# Fitting a nanobody to the helical face of TnpV

A helical surface that mixes hydrocarbon, amide and charged side chains poses a double problem: a binder must cover the nonpolar patches while finding partners for the polar groups it shields from water. Here the target was the TnpV protein of Collinsella intestinalis, and the binder was a nanobody.

Target sequence: MAKFVTSRPFSGVRQIKFEQLLETNPEWVAQVSERELEDYLYALEKRYQDRCHQLVEENWEKVLAADPTVQGTATAITVGETISARAREIAMSELLEA

Starting nanobody: QVQLVESGGGSVQAGGSLRLSCAASGVISSLLLMGWFRQAPGKQREFVAAILLRKGTTYYADSVKGRFTITRDNAKNTMYLQMDSLKPEDTAVYYCNAISGRIDSRAALYWGQGTQVTVSS

Backbone model:
């Protein structure tokens, strides 16, 4: 049985995508070098992070356009967590489709 | 952890100008937006201006539009508030604040210690 072990474990979204690739495209994973796999996963992680930042900014623009005083209240923390959680959900869905 | 330090406050005559600075240090790569609030004696703190750090979009309170300009200097990790055509009503302690953006860490709200602006008639 082929062993899909890298020299070090992936973490975060790279690990999630790696596990998906093992399920959906094991032949490709078996054929690429460890370096090629790492480069691919890091590129996808960068796209994910950039997408999250874009979504977070777009939603904060909406919040500030409606009421900029939110930035100065404790509510900003709750708003920020909600925006970030939604951004991660959307960007993760896009990552897993790639 | 982020630290914010305001400077540039002082006393000016009505019609004068001041430039406030807010220097950010620490884990600043996570900062998403910064802004200015002010508090006059006996009044509630009120919004003055804000800027989204990546995109540069700015927001202003109606009372300062056309007179105040918020900008940023990414090389110095510093935000500025240029205050022109100052009025006695602008007298207040001015506070810088910042919100960190969150994809891999928790949201946080940071405040500076404030800098006094006094405008004499």
């Amino acid at each position: 049985m082929a062993k899909f072990v890298t020299s070090r474990p992936f973490s975060g979204v790279r690990q999630i995508k790696f596990e998906q690739l093992l399920e959906t495209n094991p032949e490709w994973v078996a054929q690429v070098s460890e370096r090629e796999l790492e480069d691919y996963l890091y590129a996808l992680e960068k796209r994910y992070q950039d997408r999250c930042h874009q979504l977070v900014e777009e939603n904060w623009e909406k919040v500030l356009a409606a009421d900029p005083t939110v930035q100065g209240t404790a509510t900003a923390i709750t708003v920020g967590e909600t925006i970030s959680a939604r951004a991660r959900e959307i960007a993760m869905s896009e990552l897993l489709e790639a | 952890q982020v630290q914010l330090v305001e400077s540039g406050g002082g006393s000016v005559q009505a019609g004068g100008s001041l430039r406030l600075s807010c220097a950010a240090s620490g884990v600043i790569s996570s900062l998403l937006l910064m802004g200015w609030f002010r508090q006059a004696p006996g009044k509630q703190r009120e919004f003055v201006a804000a800027i989204l750090l990546r995109k540069g979009t700015t927001y202003y309170a109606d009372s300062v539009k056309g007179r105040f300009t918020i900008t940023r200097d990414n090389a110095k990790n510093t935000m500025y508030l240029q205050m022109d055509s100052l009025k006695p009503e602008d007298t207040a302690v001015y506070y810088c604040n910042a919100i960190s953006g969150r994809i891999d860490s928790r949201a946080a709200l940071y405040w500076g210690q404030g800098t006094q602006v006094t405008v004499s008639s």

All structures and outcomes were computed, and none was tested by experiment. A script chose the substitutions, and each mutant was made from, and compared with, the best design so far. Numbering runs sequentially along each chain, without an antibody scheme.

At the start, the nanobody's CDR1 loop and framework met the target around W60, Q71 and G72. CDR2 faced the target's acidic E57 and E61, and CDR3 reached its I77, G80 and E81.

## A50→I

A50 in CDR2 only grazed target Q71. With isoleucine there, predicted affinity fell. The larger side chain lay against target L64, P68 and Q71, but binder M34 lost its backbone hydrogen bond to Q71, a cost that probably outweighed the added packing.

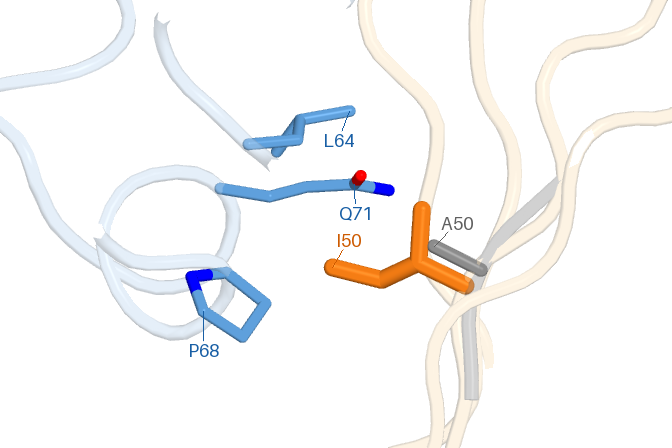
A50→I beside target L64, P68 and Q71, with the old side chain gray, the new one orange and target residues blue. The close-ups each come from a single predicted structure, whose polar contacts are dashed; only those that persist from model to model count as bonds in the text.

## A107→T

A107 in CDR3 rested on target G80 and E81, its backbone hydrogen-bonded to E81. The threonine mutant ranked higher and was carried forward. It kept those contacts, reached target I77 and added hydrogen bonds to E81, suggesting that both its methyl and its hydroxyl were useful.

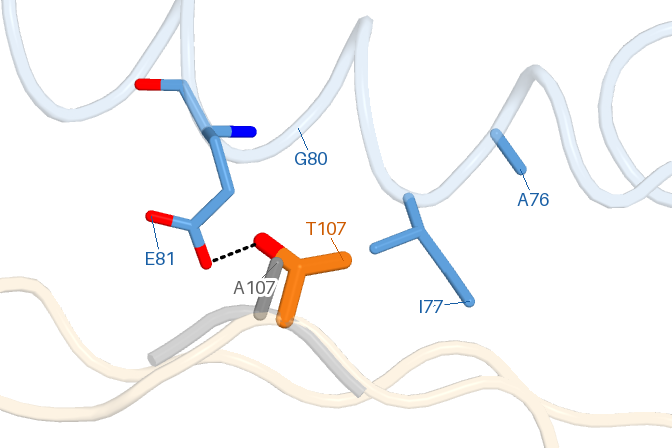
A107→T with target A76, I77, G80 and E81.

## I103→L

I103 in CDR3 touched target C52 and R88, with a backbone hydrogen bond to R88. Leucine left the ranking about level and was not kept. It retained the packing without the bond, so the isomers seemed roughly interchangeable.

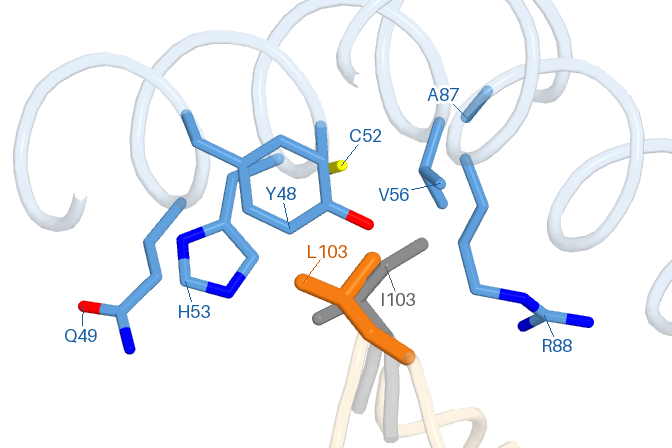
I103→L near target C52, H53 and R88.

## L33→A and R54→H

Binder L33 lay against target W60 and Q71, while binder R54 formed a salt bridge with target E57. Predicted affinity hardly moved, and neither substitution was retained. Alanine made only glancing contact, and histidine touched E57 without the bridge. New contacts elsewhere, including a backbone hydrogen bond from binder G101 to target S84, may have compensated.

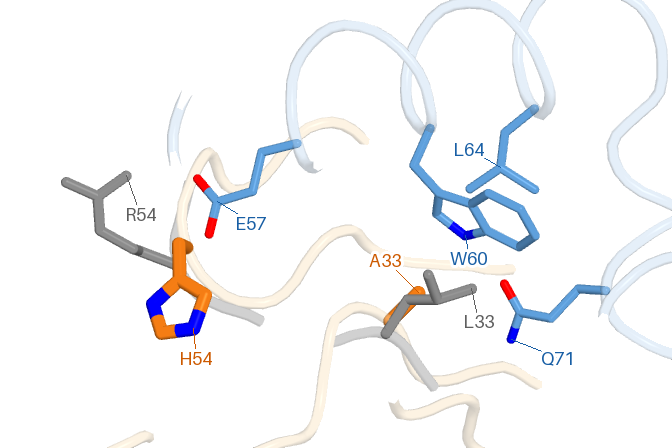
L33→A and R54→H with target E57, W60, L64 and Q71.

## L52→F and R54→T

In CDR2, L52 contacted target E61 and L64, and R54 paired with target E57. This mutant was predicted to bind about as well, so the design stayed unchanged. Phenylalanine also reached target W60, while threonine hydrogen-bonded to E57. Either both were neutral or their effects cancelled.

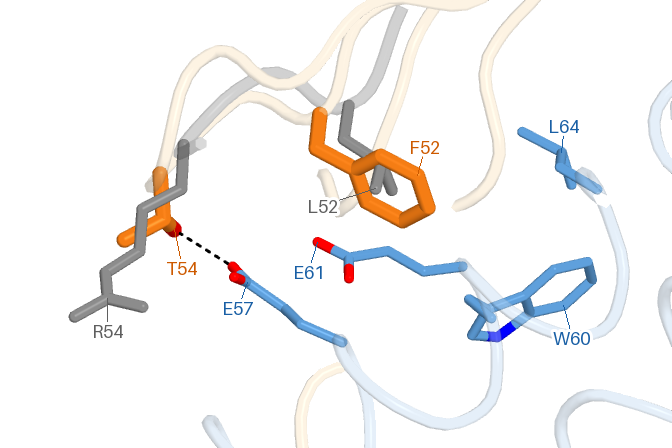
L52→F and R54→T with target E57, W60, E61 and L64.

## G35→S

G35 in CDR1 made only faint contact with target Q71. The serine mutant was expected to be a far weaker binder. Serine hydrogen-bonded to Q71, but binder M34 lost its bond to that residue, and binder N97 lost its bond to the Q71 backbone. Even a small side chain apparently crowded the network around this glutamine.

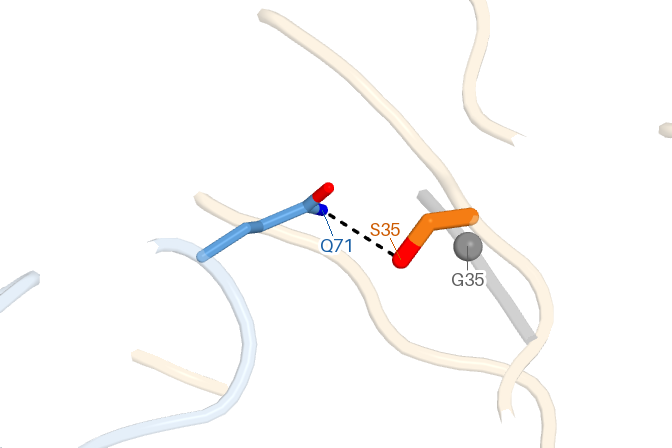
G35→S beside target Q71.

## L52→N and L109→Y

Binder L52 touched target E61 and L64, and L109 in CDR3 touched target I77. Replacing both gave a mutant that ranked far lower. It could not be placed reliably on the target, so no contacts explained the result, and neither substitution could be blamed alone.

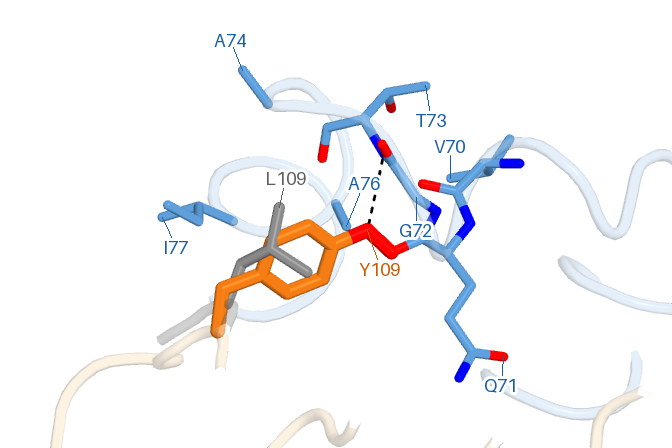
L109→Y near target G72, T73 and I77.

## L52→I and T107→W

Binder L52 still sat against target E61 and L64. Binder T107 contacted target I77 and G80 and hydrogen-bonded to E81. The double mutant outperformed the best design so far in silico, and both substitutions were kept.

Isoleucine touched target E57 and E61. Tryptophan gave up the bonds to E81 but spread across target V56, W60, I77, G80 and E81, hydrogen-bonding to S84 and the G80 backbone. A broad indole plausibly suited this largely nonpolar patch, although its contribution was not isolated.

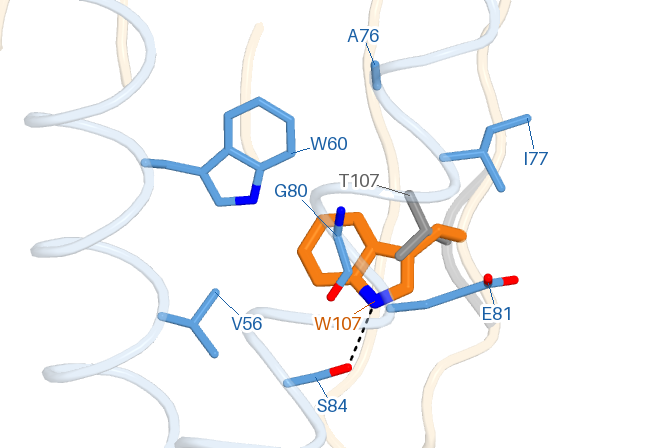
T107→W among target V56, W60, I77, G80, E81 and S84.

## I103→T

Binder I103 now touched target C52 and bonded through its backbone to target R88. Predicted affinity rose with threonine, which was carried forward. It preserved those interactions and also nestled against target S84 and R88. A smaller, more polar side chain probably fitted better beside serine and arginine.

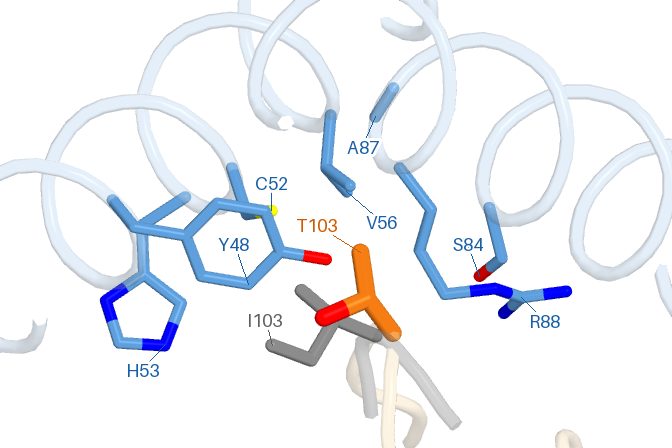
I103→T with target C52, S84 and R88.

## Y59→V

Y59 in CDR2 covered target L64 and A65 and hydrogen-bonded to the backbone of target E61. Valine ranked about the same and was not adopted. It touched target P68 instead, and fresh packing elsewhere, such as binder L32 on target V56, may have offset the losses.

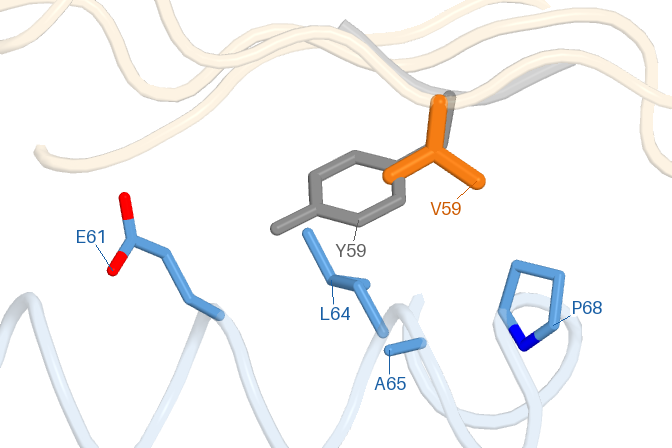
Y59→V with target E61, L64, A65 and P68.

## G101→F

G101 in CDR3 had no consistent contact with the target. With phenylalanine, the nanobody was predicted to bind far worse. The ring reached target H53, V56 and S84, but binder R102 lost its backbone hydrogen bond to S84, and binder T103 lost its packing against S84 and R88. The added bulk probably displaced the loop.

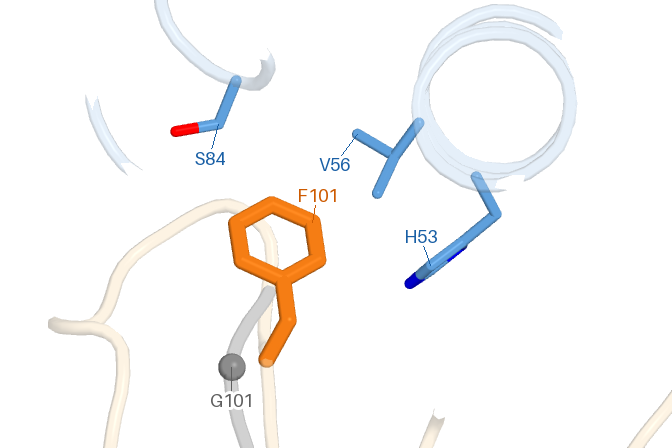
G101→F beside target H53, V56 and S84.

## K55→T

K55 in CDR2 lay along target E57 and E61, forming a salt bridge with the latter. The threonine mutant underperformed in silico. Its short, neutral side chain scarcely reached either glutamate, and hydrogen bonds from binder T57 to target E61 and binder R102 to target S84 disappeared. Lysine's reach and charge likely both mattered.

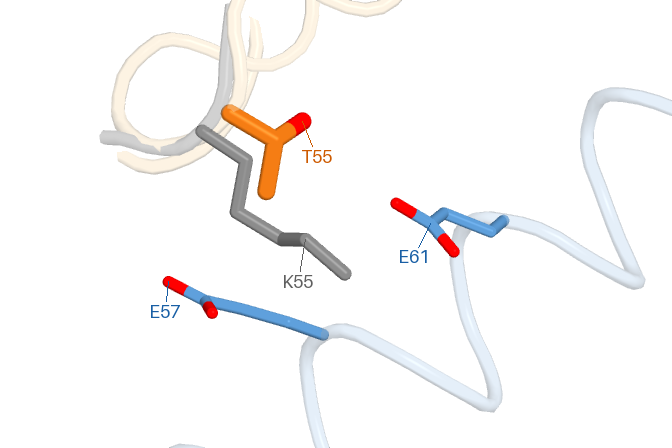
K55→T facing target E57 and E61.

## T103→L

Binder T103 contacted target C52, S84 and R88. Leucine at this position ranked lower. It held on to C52 and R88 but missed S84, and binder R102 lost its bond to that serine. This fitted the earlier tie between leucine and isoleucine: neither seemed to seat the loop against S84 as threonine did.

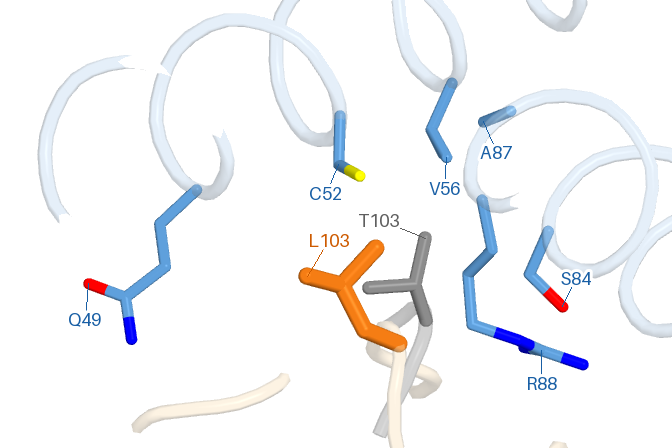
T103→L with target C52, S84 and R88.

## L33→S

L33 in CDR1 rested against target W60, L64 and Q71. Predicted affinity was essentially unchanged with serine, and leucine stayed. Serine hydrogen-bonded to W60 and Q71, and its backbone bonded to Q71 while that of binder M34 ceased to. New polar contacts apparently stood in for those lost.

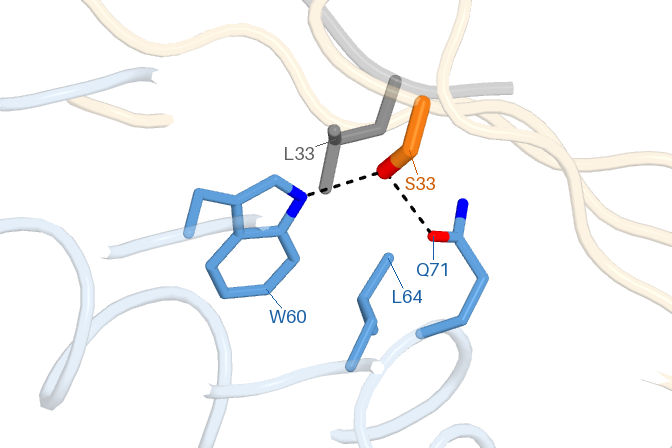
L33→S with target W60, L64 and Q71.

## L109→I

Binder L109 by now leaned on target T73. The isoleucine mutant ranked about level and was set aside. It touched the neighbouring target G72 instead, probably an even exchange.

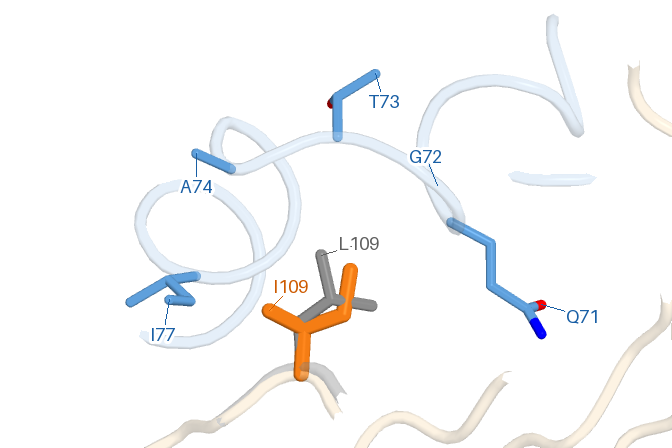
L109→I near target G72, T73 and I77.

## G35→K

Binder G35 lay just within reach of target Q71. Predicted affinity fell steeply with lysine. No dependable binding arrangement emerged, so the cause was uncertain, though crowding would agree with the serine result.

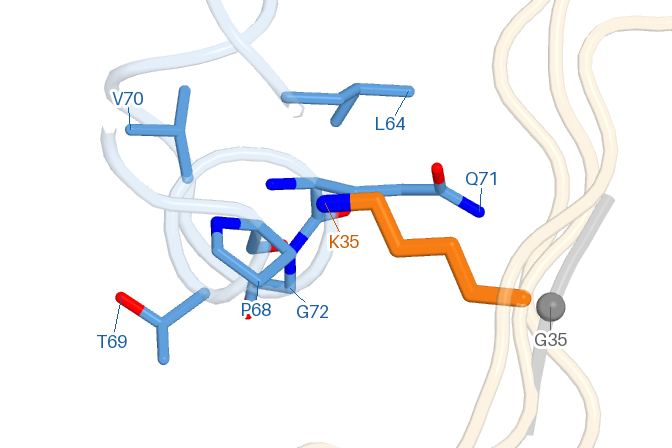
G35→K laid onto the earlier design's pose, near target L64, P68 and Q71.

## G101→F and T103→L

Binder G101 lacked a steady partner, while binder T103 touched target C52, S84 and R88. The combined mutant was expected to be a weaker binder. Phenylalanine again met target H53, V56 and S84, and leucine shifted to target Q49, C52 and H53. As with each single substitution, binder R102 lost its bond to S84, again suggesting an unseated loop.

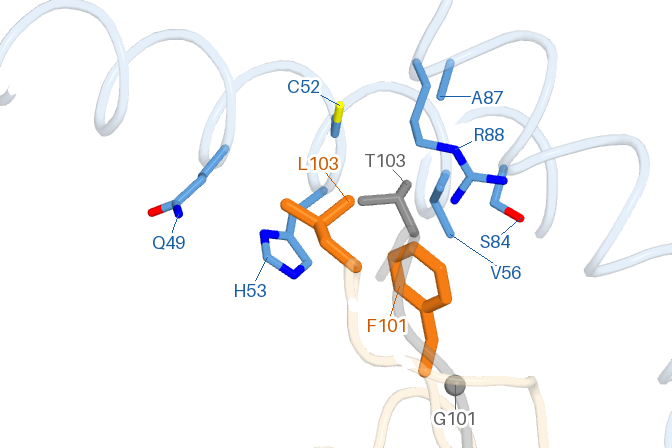
G101→F and T103→L with target Q49, C52, H53, V56, S84 and R88.

## The resulting design

The best design overall carried L52→I, I103→T and A107→W, the last reached by way of threonine. It ranked far higher than the starting nanobody, and its interface was predicted with confidence.

Final nanobody: QVQLVESGGGSVQAGGSLRLSCAASGVISSLLLMGWFRQAPGKQREFVAAIILRKGTTYYADSVKGRFTITRDNAKNTMYLQMDSLKPEDTAVYYCNAISGRTDSRWALYWGQGTQVTVSS

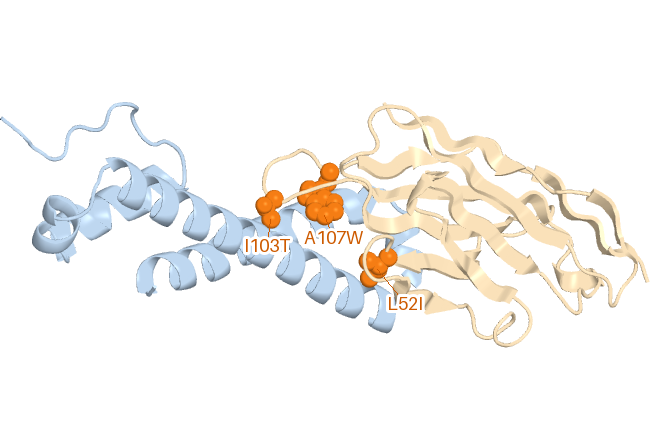
The whole final complex, with the target pale blue, the binder pale orange and side chains that differ from the start as orange spheres.

## What this target asks of a binder

The predictions favored leaving room for target Q71, which was hydrogen-bonded by binder N97 and the M34 backbone. That meant glycine at binder position 35 and alanine over isoleucine at 50. Opposite target E61, they favored a long, positive side chain at 55.

In CDR3, they favored a small polar residue at 103 and glycine over phenylalanine at 101, preserving the loop's hydrogen bonds to target S84 and R88. They also favored tryptophan at 107, spanning target V56, W60 and I77, though it was tested only alongside isoleucine at 52. Binder positions 33, 54, 59 and 109 each tolerated some change without gain.

The changes to avoid were added bulk at 35, 50 or 101, loss of the lysine at 55, and the pairing of L52→N with L109→Y. In these models, a new contact often failed to repay the hydrogen bonds it cost neighbouring residues.